Biochemist: The target is an acyl-CoA dehydrogenase/oxidase from Pseudomonadota.

Target sequence: MSIPLDDILTRLRGSAVERDARGGHAAAEKTLLREAGLLRLSIPRAFGGDELSWQEIYAVVRKVASVDSALGHVLAFHHLQVATVLIYGNPEQIARLLGHTIEHQCWWGNGMNPRDRRLVAQRNPSGLQLNGVKSFCSGTVGAHLMTLSAVVDAAQRPLLAVVSTTHPGIGIVDDWNPIGQRQTDSNSISFNQVPVAERNVLLWPEQEPTPFHTLRNCLAQLVLTNLYLGIAEGAFAEAKTYAHTQAQPWLASSAEHAVDDLFTQNRFGEMHVHIAGARALAERAAELADRAFARGPALTAAERAEVAVAVAESKVLAHRAGLFVSQELFDVTGARGTKASLGFDRFWRNVRTHTLHDPIDYKLNMLGRWSLKGDLPDPQLYA

Starting minibinder: SAQAERYRAESHEALRQAMKLIDTEDLSKANKQRIANLWGKMLVLSRKLGSNTKQVQLIYDYYS

Structural biologist: Every structure here, like every gain, loss or neutral effect, is computed rather than measured.

Biochemist: What happens when the binder takes S51V, L58M and I59S?

Structural biologist: The mutant is a poorer predicted binder, so the starting design remains the parent. There, Ile59 on binder helix 3 rests against target Phe47, Pro91 and Ala95, while binder Ser51 and Leu58 only graze the target. A small, polar serine probably covers that nonpolar patch badly, but the mutant cannot be placed reliably.

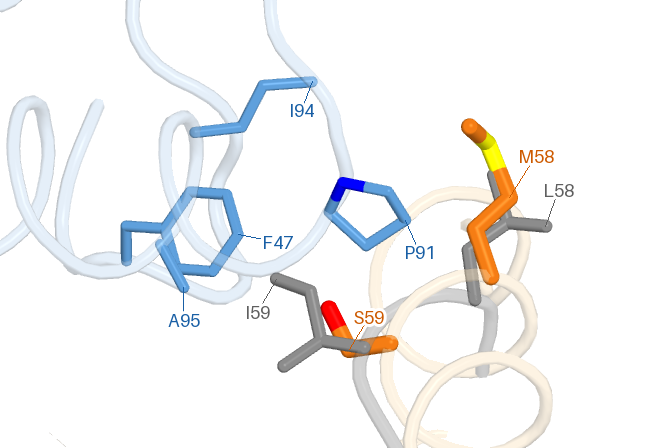
I59S and L58M near target Phe47, Pro91 and Ala95, with old side chains gray, new ones orange and target residues blue. Throughout, dashed lines are the polar contacts of just the one model drawn; the text follows the consensus of the predictions, so the two can differ.

Biochemist: How about I22E, E25D and Q55N?

Structural biologist: They are predicted to be very damaging, and the binder's position becomes uncertain. In the parent, binder Ile22 lies against target Arg96, Glu25 forms a salt bridge with target Arg199, and Gln55 meets target Ile94. Shortening two side chains and charging a hydrophobic one may undo these contacts.

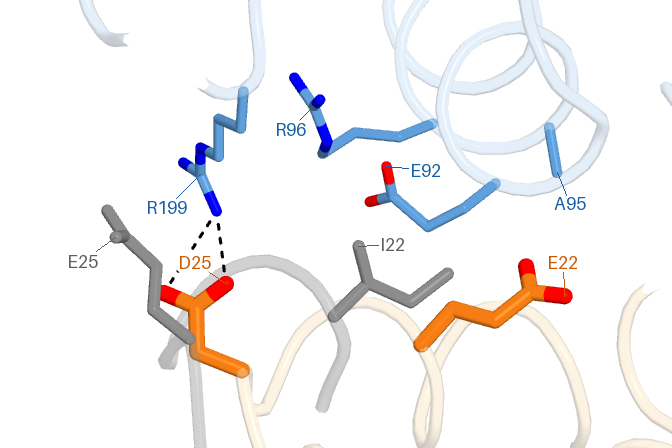
I22E and E25D beside target Glu92, Arg96 and Arg199.

Biochemist: And L15F, S51Y and Q55Y?

Structural biologist: The modelled interface improves greatly, and this becomes the parent. On binder helix 1, Phe15 keeps leucine's contacts with target Phe47 and Gly99. Tyr51, in a binder loop, lies against target Arg45 and Ala46, while Tyr55 on helix 3 reaches target Pro44 and Leu86 as well as Ile94. The rings plausibly bury more surface, though none can be credited alone. The gain comes despite a lost salt bridge between binder Arg16 and target Glu103.

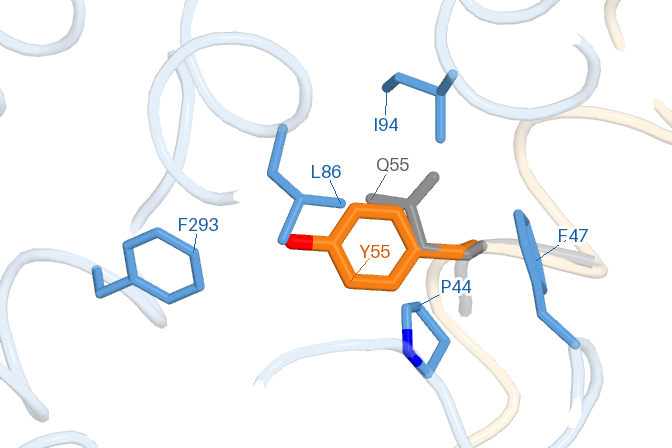
Q55Y among target Pro44, Phe47, Leu86 and Ile94.

Biochemist: What does H12M do by itself?

Structural biologist: It is predicted to be advantageous and is carried forward. His12, on binder helix 1, has no lasting contact, whereas methionine settles against target Phe47 and Gly48. Its flexible, nonpolar chain seems to extend the hydrophobic cover there.

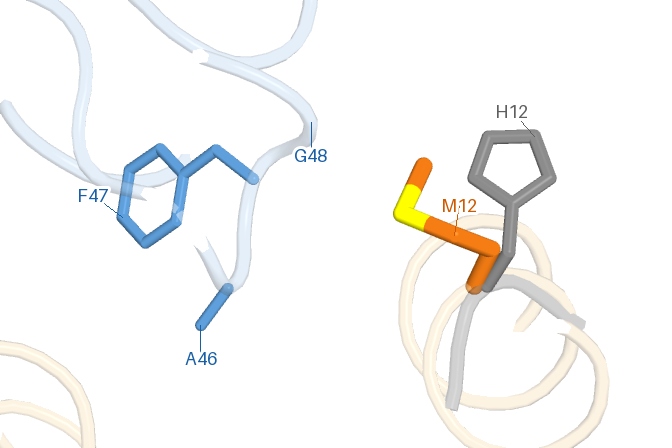
H12M next to target Ala46, Phe47 and Gly48.

Biochemist: What of M12Q, M19V and Y51L?

Structural biologist: Together they are predicted to be harmless but bring no clear gain, so the parent stays. Binder Gln12 trades packing for hydrogen bonds to the backbone of target Phe47 and Gly48. Val19, on helix 1, keeps target Gly99 but gives up Ala95 and Arg96, and binder Leu51 retains tyrosine's partners. New contacts elsewhere, including a hydrogen bond from binder Asn52 to target Glu51, may offset the losses.

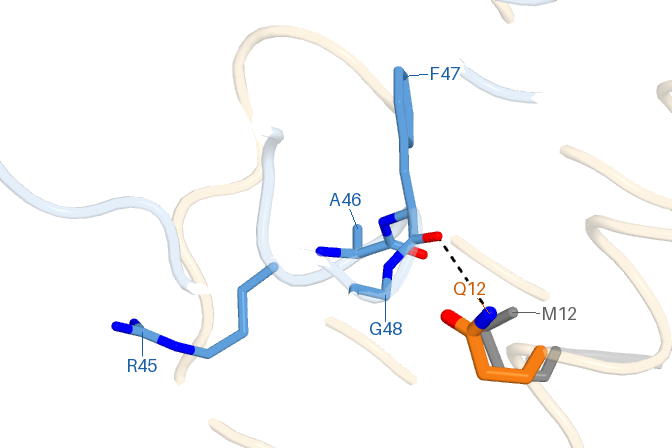
M12Q alongside target Phe47 and Gly48.

Biochemist: How do E25D, I59Y and Y63F fare?

Structural biologist: This mutant is far inferior by the score and has no dependable placement. Tyrosine may be too bulky where binder Ile59 fits against target Phe47, Pro91 and Ala95. The other substitutions could also disturb the parent's contacts with target Arg199 and Glu92.

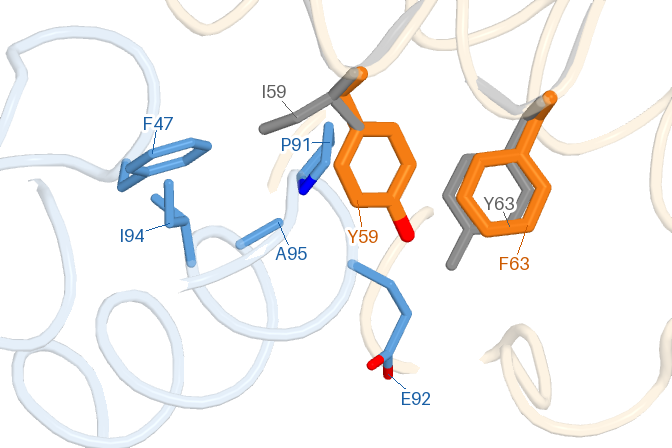
I59Y and Y63F near target Phe47, Pro91, Glu92 and Ala95.

Biochemist: Suppose the substitutions are M12V, W39Y and Y62I.

Structural biologist: The modelled interface deteriorates sharply. Binder Val12 loses steady contact, and on helix 2, Tyr39 only brushes target Phe47 and Ala95, where tryptophan sits firmly. Ile62, on helix 3, keeps target Pro91 but loses Glu92. All three replacements are smaller, which suggests they fail to fill the space.

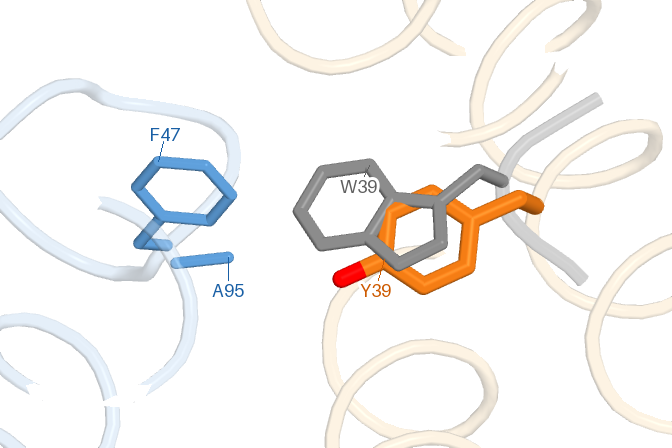
W39Y facing target Phe47 and Ala95.

Biochemist: What about F15I, N52Q and I59M?

Structural biologist: That gives a much poorer predicted binder. Binder Ile15 exchanges target Gly99 for Ala46, and binder Met59 exchanges target Ala95 for Ile94, while loop position 52 stays peripheral. Binder Met12 also loses target Phe47. Since the substitutions at 15 and 59 remain hydrophobic, shape probably matters too.

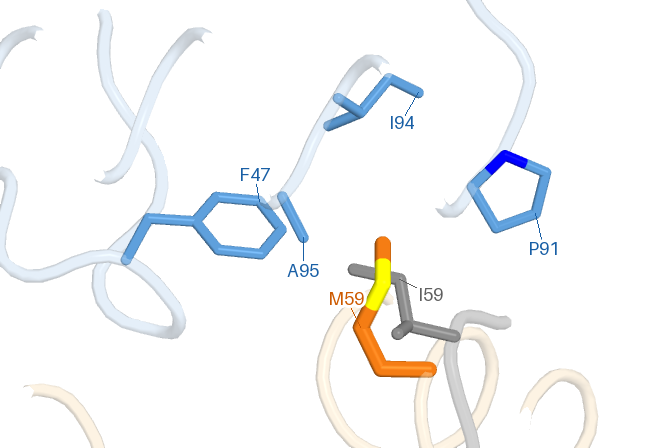
I59M with target Phe47, Pro91, Ile94 and Ala95.

Biochemist: And I59M combined with F15M and I22V?

Structural biologist: The combination is predicted to be very harmful. Binder Met15 loses target Gly99, and this time Met59 loses target Phe47. Val22, on helix 1, keeps target Glu92 but lacks isoleucine's contact with target Arg96 and its backbone hydrogen bond to target Arg199. The loss may be spread over all three sites.

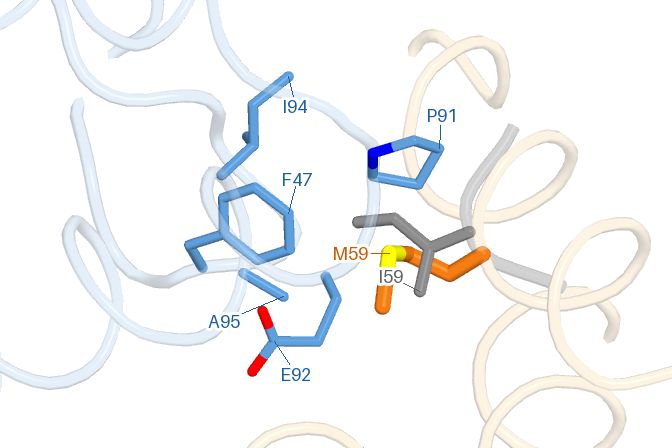
I59M amid target Phe47, Pro91, Glu92 and Ala95.

Biochemist: What does M42Y do alone?

Structural biologist: It is predicted to be severely damaging. Met42, on binder helix 2, only skims target Ala46, and tyrosine gains a hydrogen bond to that residue's backbone. However, binder Met12 leaves target Phe47 and Gly48, and binder Phe15 leaves target Gly99. The ring may be displacing helix 1, at a cost that the hydrogen bond cannot repay.

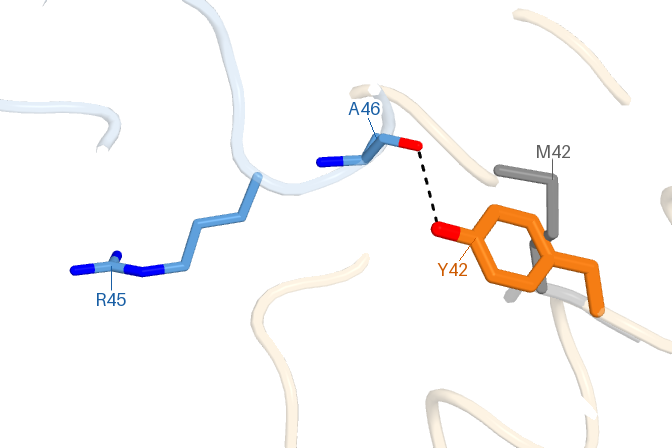
M42Y beside target Arg45 and Ala46.

Biochemist: How does a mutant with M12Y, F15D and I22V compare?

Structural biologist: By the score it is greatly inferior, and it docks differently. Binder Tyr12 hydrogen-bonds to the backbone of target Val152, binder Asp15 forms a salt bridge with target Arg117, and binder Val22 has no stable partner. A carboxylate probably suits the original nonpolar site poorly, and the new polar contacts evidently do not compensate.

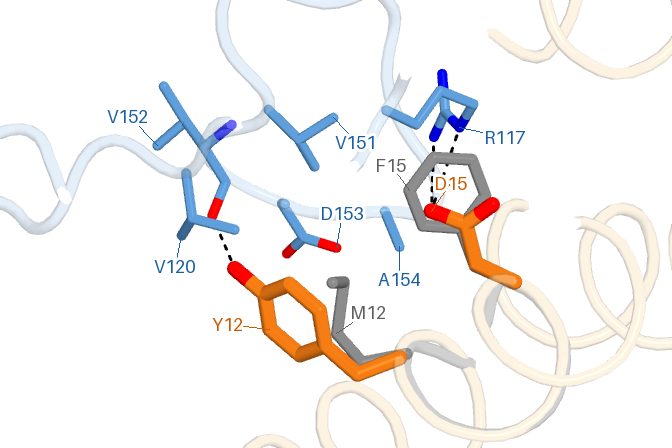
F15D and M12Y near target Arg117, Val152 and Ala154, with the old binder laid onto the new pose.

Biochemist: What comes of M19V, D23E and E25N?

Structural biologist: The mutant is a better predicted binder and becomes the parent. Glu23, on helix 1, lies along target Arg96 and uses its backbone to hydrogen-bond with target Arg199, both of which aspartate scarcely reaches. Binder Val19 keeps only target Gly99, and Asn25 in the loop still touches Arg199 without the salt bridge. The longer glutamate may take over the Arg96 contact that Met19 provided, but its effect is not isolated.

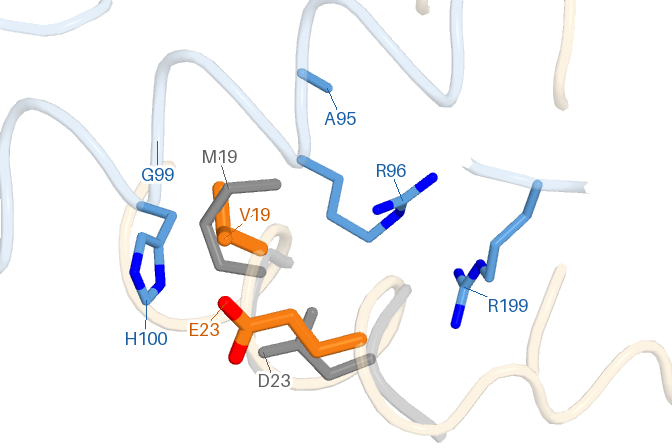
M19V and D23E near target Arg96, Gly99 and Arg199.

Biochemist: And N25W, S46Y and Y62H?

Structural biologist: The modelled interface deteriorates badly. Binder Trp25 adds target Glu92, and Tyr46 on helix 2 hydrogen-bonds to the backbone of target Ala46. But binder His62 loses Glu92, binder Trp39 loses target Ala95, and binder Glu23 comes near the like-charged target Glu103. As with M42Y, extra bulk near Ala46 may unsettle neighbouring contacts.

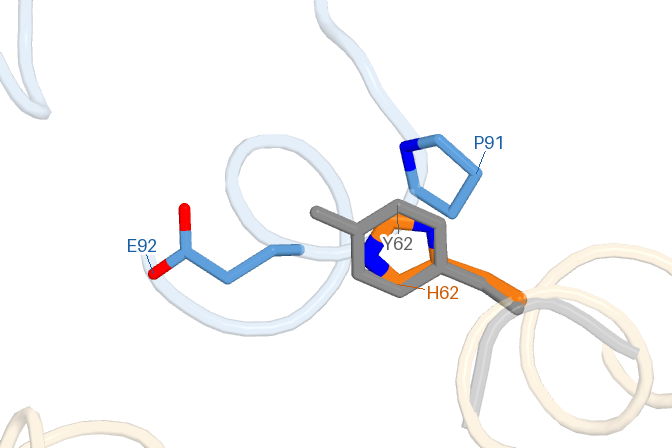
Y62H next to target Pro91 and Glu92.

Biochemist: What about F15N, M42L and Y62F?

Structural biologist: They are predicted to be harmful, so the parent is retained. Binder Asn15 hydrogen-bonds to the backbone of target Ala46 and still meets target Phe47, but loses Gly99, and binder Met12 slips off Phe47. Binder Leu42 and Phe62 keep their predecessors' contacts, which makes the lost ring at 15 the likeliest cause, though unproven.

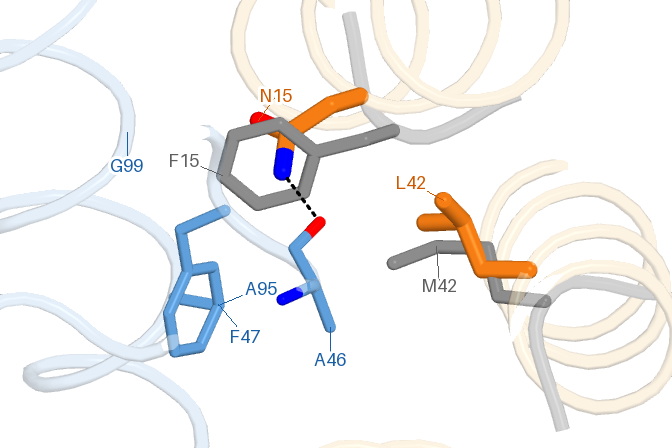
F15N and M42L with target Ala46, Phe47 and Gly99.

Biochemist: Which design comes out best overall?

Structural biologist: The one carrying H12M, L15F, M19V, D23E, E25N, S51Y and Q55Y. It is a far better predicted binder than the start, and its interface is modelled with confidence.

Final sequence: SAQAERYRAESMEAFRQAVKLIETNDLSKANKQRIANLWGKMLVLSRKLGYNTKYVQLIYDYYS

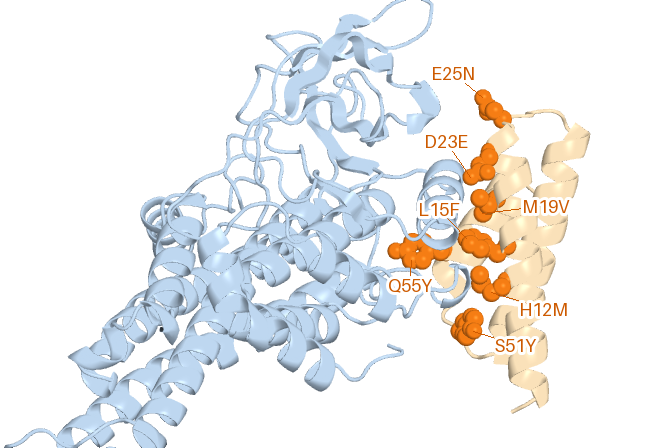
The whole final complex, with the target pale blue, the binder pale orange and side chains that differ from the start as orange spheres.

Biochemist: So what does this target want from a binder?

Structural biologist: The predictions favor a close hydrophobic fit around target Phe47, supplied by binder Met12, Phe15, Trp39 and Ile59. Beside it they favor large side chains on the binder: Tyr55 against target Pro44, Leu86 and Ile94, tyrosine or perhaps leucine at 51 against target Arg45 and Ala46, and Tyr62 against target Pro91 and Glu92. Near target Arg96 and Arg199 they favor binder Ile22 and Glu23, and a salt bridge from position 25 appears dispensable.

They disfavor mutants that shrink Trp39, replace Phe15 or Ile59, or put tyrosine on helix 2 beside target Ala46, although most of that evidence comes from combined substitutions. In these models, a new hydrogen bond or salt bridge seldom makes up for disturbed hydrophobic packing.